# Editing a nanobody against a cytochrome c-552/4 domain protein

The nanobody covers a patch of short helices and loops near the C-terminus of a cytochrome c-552/4 domain-containing protein from a Marinimicrobia bacterium. The patch mixes hydrophobic side chains with exposed backbone. All structures and binding changes here come from a computational model, and none is measured.

Target: MIKYITGILLLGSIVCAQQFEYVGTNKCKACHSNSKKGAQYKVWKETKHAKVYDLLLTDKAKQIAKAKGLTNTPDKAPECLECHTVGFGAGGYEIKNDEFWNPAKDDRKGKKAVKRMENLKNVGCEDCHGPGSKYKKKKTMEAIFKGEVNGSDFGLLKVTEETCIKCHNERSPSYKPFDFAARLKEIAHPFPDDMK

Starting nanobody, our first lead: QVQLVESGGGLVQAEGSLRLSCLVSGDIGYPYYLGWYRQAPGKQREFVARIAFNGITKYADSVRGRFTISKDNSKKTLYLQMGSLQPEDTAVYYCRLQGTDSYWGQGTQVTVSS

Modelled complex:
Amino acid sequence: MIKYITGILLLGSIVCAQQFEYVGTNKCKACHSNSKKGAQYKVWKETKHAKVYDLLLTDKAKQIAKAKGLTNTPDKAPECLECHTVGFGAGGYEIKNDEFWNPAKDDRKGKKAVKRMENLKNVGCEDCHGPGSKYKKKKTMEAIFKGEVNGSDFGLLKVTEETCIKCHNERSPSYKPFDFAARLKEIAHPFPDDMK
Amino acid sequence: QVQLVESGGGLVQAEGSLRLSCLVSGDIGYPYYLGWYRQAPGKQREFVARIAFNGITKYADSVRGRFTISKDNSKKTLYLQMGSLQPEDTAVYYCRLQGTDSYWGQGTQVTVSS
Repeated sequence: MIKYITGILLLGSIVCAQQFEYVGTNKCKACHSNSKKGAQYKVWKETKHAKVYDLLLTDKAKQIAKAKGLTNTPDKAPECLECHTVGFGAGGYEIKNDEFWNPAKDDRKGKKAVKRMENLKNVGCEDCHGPGSKYKKKKTMEAIFKGEVNGSDFGLLKVTEETCIKCHNERSPSYKPFDFAARLKEIAHPFPDDMK
Repeated sequence: QVQLVESGGGLVQAEGSLRLSCLVSGDIGYPYYLGWYRQAPGKQREFVARIAFNGITKYADSVRGRFTISKDNSKKTLYLQMGSLQPEDTAVYYCRLQGTDSYWGQGTQVTVSS
């Protein structure tokens, strides 16, 4: 028993790479744009969370990075990207070179990879709700909603204060004391009222 | 871990009132519904009422106007105030959390005598 545990742990570590994958915020748009069900995508798109990646491109962000002694520009600095993108360091957004961002026109796989990476910029749906590869399917979401299956088995995460303070903490250059209850009210999407 | 524990069931005369409680332990996160379901002898479990984390409520037609669902976030407790009780309301009443995962309580018996 014990002599096999070491071998299993090593194989488990290699094989236990990402069971759930980040798919990009655009994959939530089709189902979550319905105004009769709360238009969650539109509500999110109007928040500051949908706009934080471009802040890294500003002169102010460059000055902040320089003052912190960072060797990379903010948009290539892990310290900035972990809160201005989805799933950085966990199979989400990645720092990529110019070749990645400029695929050949007939490279359909490369174009899809770019679109995914573009849709992992900003604080997107999957930053709060978890990587969506398994729960984004309509039938799966409906089964979770009905309680027929557990969302955690499909990578869906519950949102708690811990979810928010990963970024709303003293490491942020503009940090202010965080009132979870008040801030949750500010960003919560409309809840559907079409349940019978 | 998340647990739901119902209380407040019992025997009551027709037209009487009863208040059920459900104590919710553990961090249940957001979003969620908390709700009540019931199962009468020989019947399938049926929806009674629910309340969302944001306070929006829904009731089954059979209980609308007689039952009131509410929650007290500070006490982590869900309530069902049942009024104008009829023998047809006799059932085991179950508390349910419907969120990322779904949880049920053990149930509490409500018996309405004529």

Numbering runs sequentially along each chain, without an antibody scheme. Below, residues numbered up to 102 are the nanobody's, and higher ones are the target's.

Step 1. P31→V + N54→M + R96→A + D101→N. P31 rests against F191, which N54 grazes. R96 hydrogen-bonds to the K146 backbone, and D101 to G151 and S152. Versus the current lead, this variant is predicted to be a much weaker binder. The model cannot place it reliably, leaving the cause open.

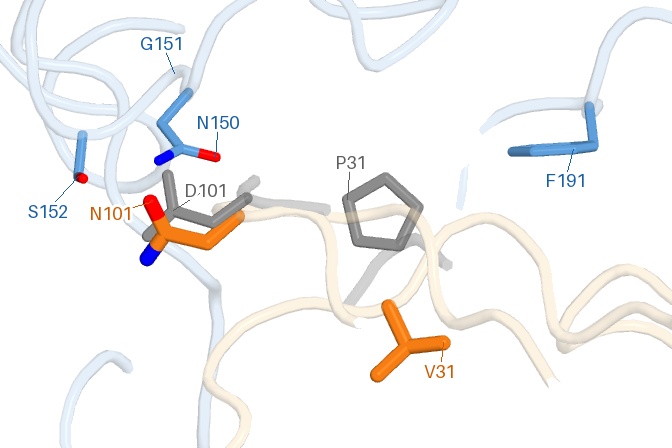
D101→N and P31→V overlaid on the lead's pose near N150, G151, S152 and F191, with old side chains gray, new ones orange and target residues blue. The close-ups each come from a single predicted structure, whose polar contacts are dashed; the discussion ignores those that don't recur across predictions.

Step 2. D27→G + T100→I + S102→E. The backbones of D27 and S102 bond to K158 and N150 respectively, while T100 nestles among G151, S152, L156 and K158. Affinity is estimated to be far below the current lead's. No dependable pose emerges to show why.

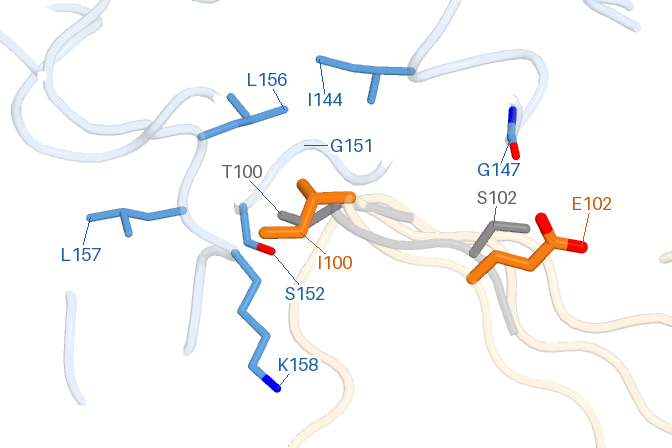
T100→I and S102→E beside G147, G151, L156 and K158.

Step 3. G29→L + Y32→F + K58→G + T100→F. The first three make only glancing contacts, whereas T100 hydrogen-bonds to the backbone of both G151 and K158. The prediction: a much worse binder. Its placement is uncertain, though phenylalanine may be too bulky for position 100.

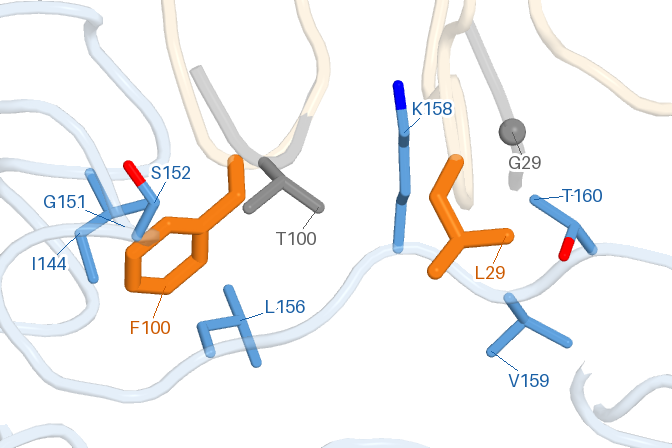
T100→F and G29→L overlaid on the lead's pose near G151, L156, K158 and V159.

Step 4. P31→M + Y32→Q + R96→I. P31 leans on F191, Y32 brushes it, and R96 reaches the K146 backbone. This variant is expected to bind far more weakly than the current lead. There is no trustworthy pose, but losing proline's rigidity could unsettle CDR1, the first binding loop.

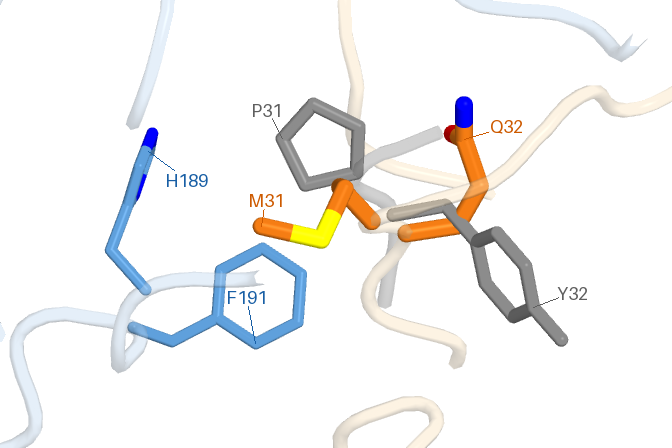
P31→M and Y32→Q beside H189 and F191.

Step 5. Y32→I + Y33→F + K58→W + D101→Y. Y32 and K58 are peripheral, Y33 lies against F145, F191 and M195, and D101 bonds to G151 and S152. Estimated affinity falls far below the current lead's. The pose is unresolved, although tyrosine seems large for D101's polar niche.

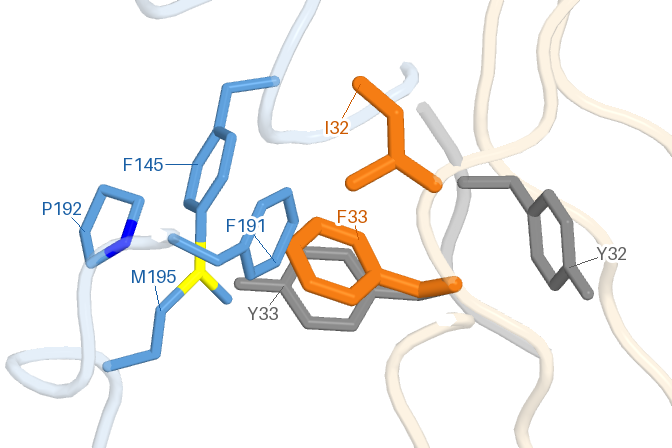
Y33→F and Y32→I overlaid on the lead's pose near F145, F191 and M195.

Step 6. Y30→S + K58→R + G99→A. Y30 pairs backbones with V159 and lays its ring against V159, F180 and L184. K58 skims M195 and K196, and G99 skims I144. The forecast: a worse binder. S30 keeps the backbone bond but gives up the hydrophobic contacts, and T100 loses hold of K158. Those losses plausibly outweigh R58's new bond to the D193 backbone.

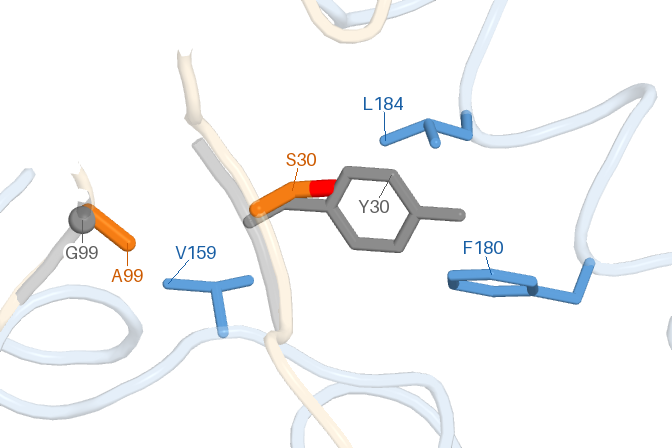
Y30→S and G99→A, with V159, F180 and L184.

Step 7. Y30→H + Y33→F + R50→K + T100→V. Y30 covers V159, F180 and L184, Y33 meets F145, F191 and M195, R50 touches M195, and T100 sits between G151 and K158. This variant is predicted to be a stronger binder than the current lead, and replaces it. H30 still reaches F180 and L184 and adds a bond to the V159 backbone. F33 retains F145 and F191, and K50 bonds to the M195 backbone. V100, threonine's nonpolar look-alike, gives up the K158 hydrogen bond but picks up L157. Similar shapes with better-matched chemistry may explain the gain, though no edit is isolated.

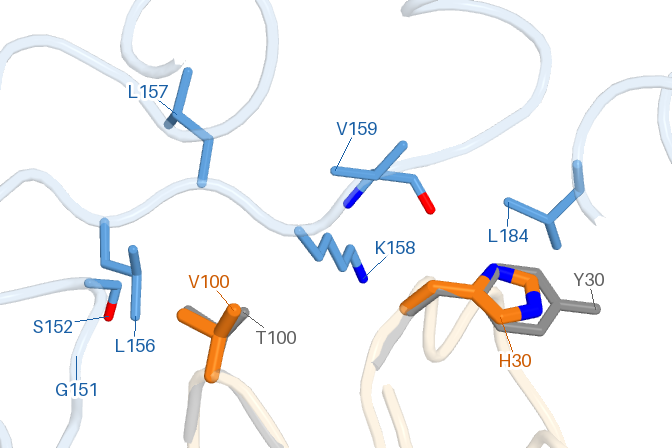
T100→V and Y30→H beside G151, L156, L157, V159 and L184.

Step 8. G29→V + H30→M + Y32→R + V100→I. G29 and Y32 have only faint contacts, H30 grips V159, and V100 fills the site by G151 and L156. Affinity is estimated to be far lower than the current lead's. V29 reaches F180 and R32 reaches F145, but M30 abandons V159 for F191, and P31 and F33 lose their aromatic partners. I100 loses S152. The new contacts appear to be poor replacements for CDR1's original fit.

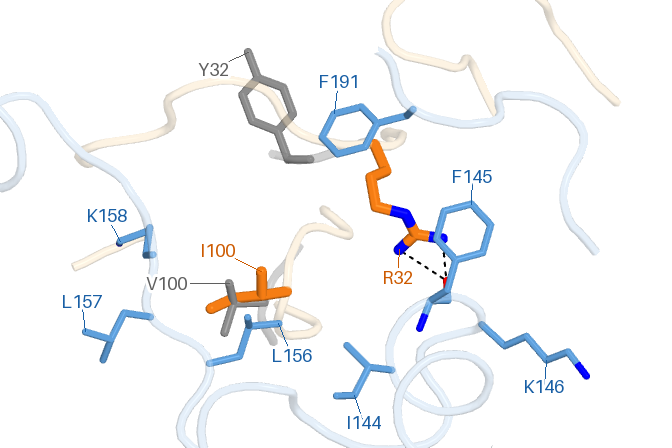
V100→I and Y32→R beside F145, L156, K158 and F191.

Step 9. N54→D + R96→K + S102→L. N54 grazes F191, R96 bonds to the K146 backbone, and S102 touches G147 and N150. The model's verdict: a worse binder. D54 forms a salt bridge with K196 but sits near the like-charged D193. K96 drops the K146 bond, and L102 adds V149. Elsewhere H30 loses one V159 bond while P31 and F33 leave F191, which may be the real cost.

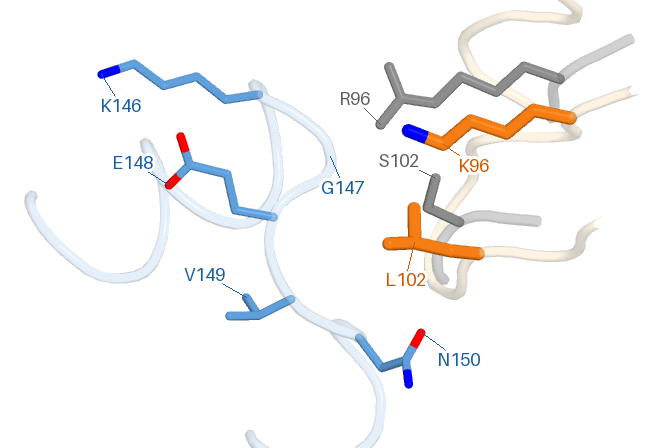
S102→L and R96→K beside K146, G147, V149 and N150.

Step 10. G29→K + F33→M + R96→Y. G29 lies lightly along K158 to T160, F33 contacts F145 and F191, and R96 holds K146. Against the current lead, this is expected to be a much weaker binder. It finds no reliable placement, and removing a ring from between two phenylalanines is just one possible cause.

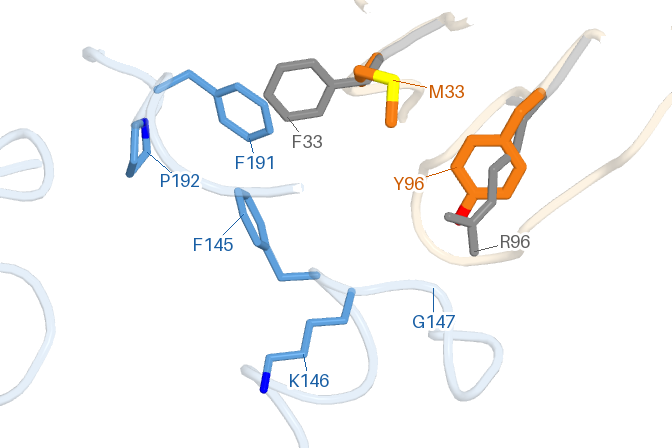
F33→M and R96→Y overlaid on the lead's pose near F145, K146 and F191.

Step 11. F53→L + K58→M + R96→E + V100→E. F53 rests on F191, K58 skirts D193 to K196, R96 bonds to K146, and V100 tucks against L156 and L157. Estimated affinity is far below the current lead's. The pose is uncertain, but a charge among those leucines could be costly.

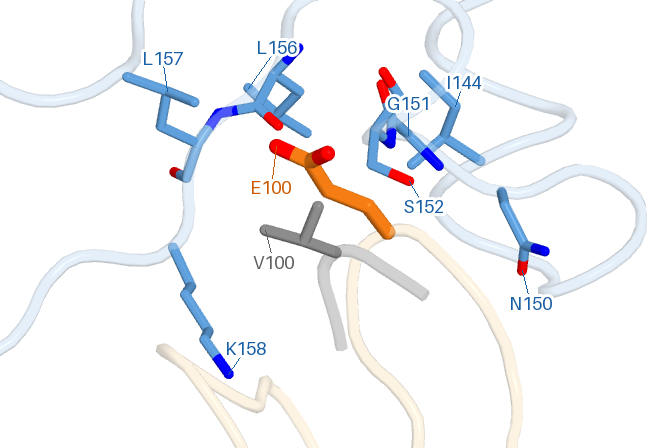
V100→E overlaid on the lead's pose near G151, L156, L157 and K158.

Step 12. D27→Y + I28→D + R96→L + G99→F. D27 contacts K158 and T160, and R96 bonds to K146, while I28 and G99 just brush K158 and I144 respectively. The prediction: a much worse binder. Without a credible pose, contacts offer no explanation.

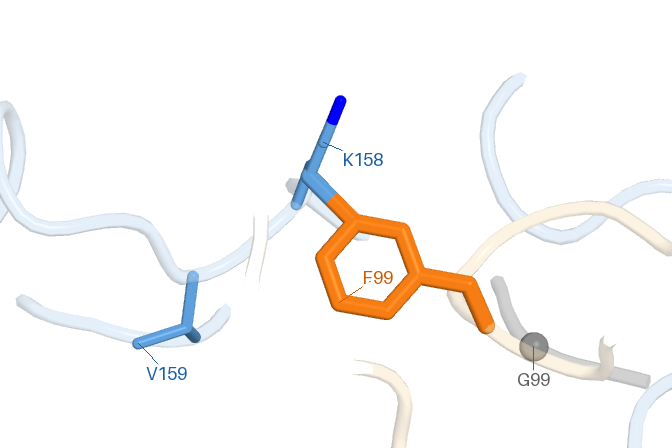
G99→F, with K158 and V159.

Step 13. D27→E + N54→D + S102→H. D27 meets K158 and T160, N54 grazes F191, and S102 lies against G147 with its backbone bonded to N150. This variant is predicted to bind more strongly than the current lead, and takes its place. H102 adds hydrogen bonds to the I144 and G147 backbone, and the longer E27 lies along K158, although H30 sheds one V159 bond. D54 has no lasting contact. Since N54→D also features in step 9, the other two edits are likelier contributors.

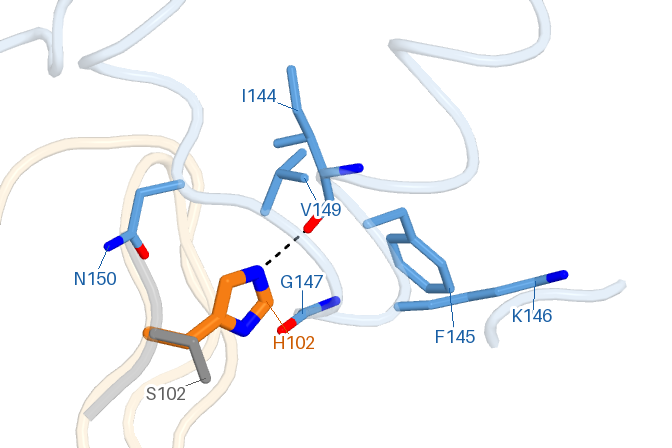
S102→H beside I144, F145, G147 and N150.

Step 14. R96→K + D101→N. R96 bonds to the K146 backbone, and D101 touches N150 and bonds to G151 and S152. Affinity is estimated to be higher than the current lead's, so both edits carry forward. N101 preserves aspartate's contacts, while K96 has no steady partner. Elsewhere H30 regains its extra V159 bond and K50 forms a salt bridge with D193, though a few other contacts lapse. The benefit may be indirect. Both edits appear in earlier setbacks, so context evidently matters.

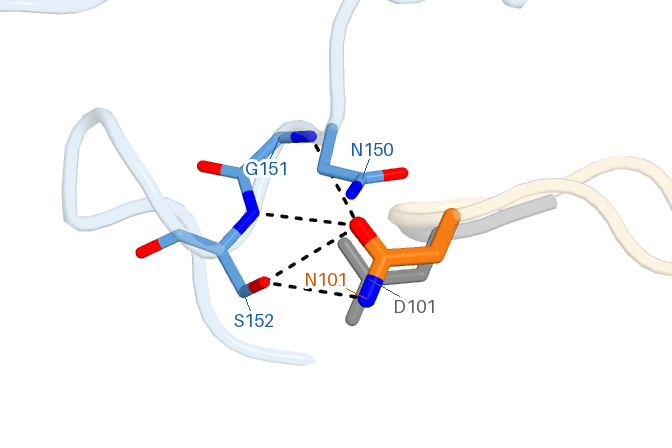
D101→N beside N150, G151 and S152.

Step 15. H30→F + P31→A + K50→S + N101→Q. H30 bonds to V159, P31 rests on F191, K50 pairs with D193, and N101 bonds to G151 and S152. The forecast: a much worse binder. No clear pose results, perhaps because several anchors change at once.

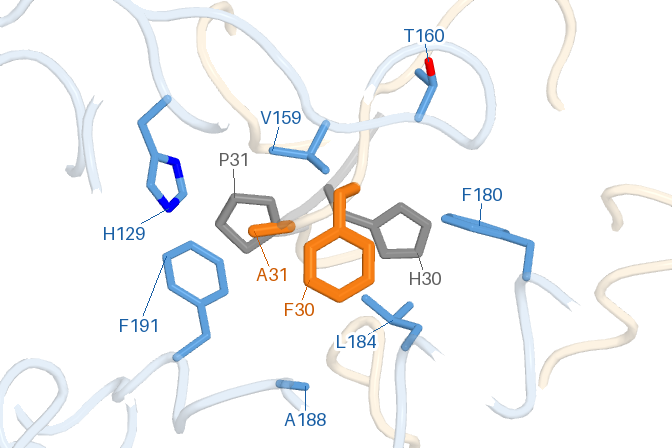
H30→F and P31→A overlaid on the lead's pose near V159, F180, L184 and F191.

Step 16. G29→I + P31→M + Y32→Q. G29 skims K158 to T160, P31 leans on F191, and Y32 grazes it. Versus the current lead, this is modelled as a far weaker binder. The pose shifts, with M31 moving to V159 and L184, I29 finding no stable partner and Q32 just reaching K158. E27 and H30 lose their backbone bonds, suggesting that CDR1 has slipped out of register.

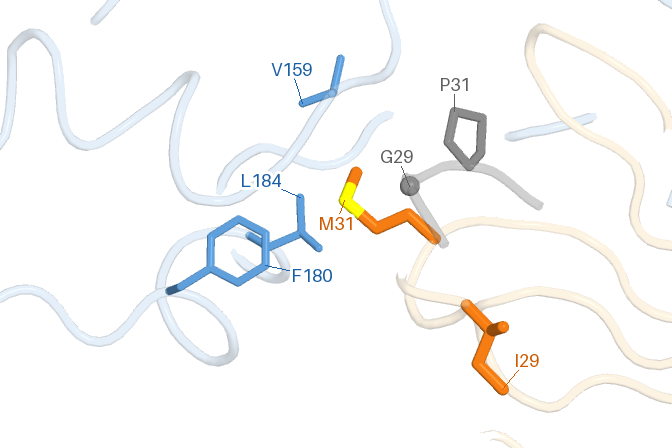
P31→M and G29→I near V159, F180 and L184, with the old binder overlaid on the new pose.

The best design is the one from step 14. It has a confidently modelled interface and is predicted to bind far better than the start.

Final nanobody: QVQLVESGGGLVQAEGSLRLSCLVSGEIGHPYFLGWYRQAPGKQREFVAKIAFDGITKYADSVRGRFTISKDNSKKTLYLQMGSLQPEDTAVYYCKLQGVNHYWGQGTQVTVSS

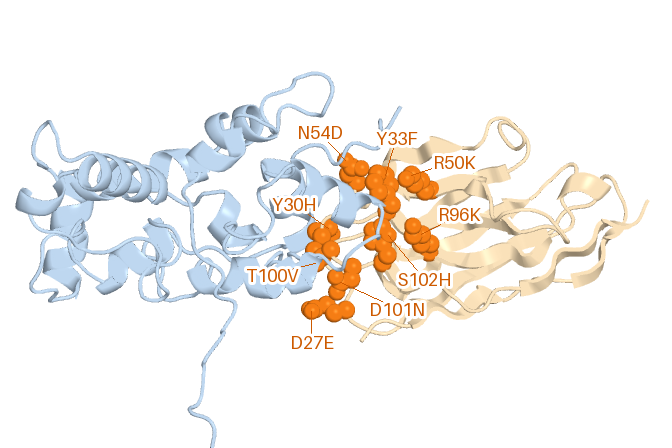
The final complex, with the target pale blue, the nanobody pale orange and side chains that differ from the start as orange spheres.

So what does this target want? The predictions favor hydrogen bonds to its exposed backbone, supported by close hydrophobic contact. In CDR1, that means glutamate at 27 along K158, and a ring at 30, with histidine bonding to V159 while covering F180 and L184. Proline at 31 and aromatics at 33 and 53 surround F191. In CDR2, lysines at 50 and 58 pair with D193. In CDR3, the favored set is Q98 bonding to F145, a compact valine at 100 beside L156, a short polar asparagine at 101 for G151 and S152, and histidine at 102 for the I144 and F145 backbone.

The predictions disfavor variants that replace G29, P31 or Y32, enlarge positions 100 or 101, or put anything but arginine or lysine at 96. These edits always come in groups, so each warning is tentative. The broader pattern is that new contacts seldom seem to pay when they displace CDR1 from V159 and F191.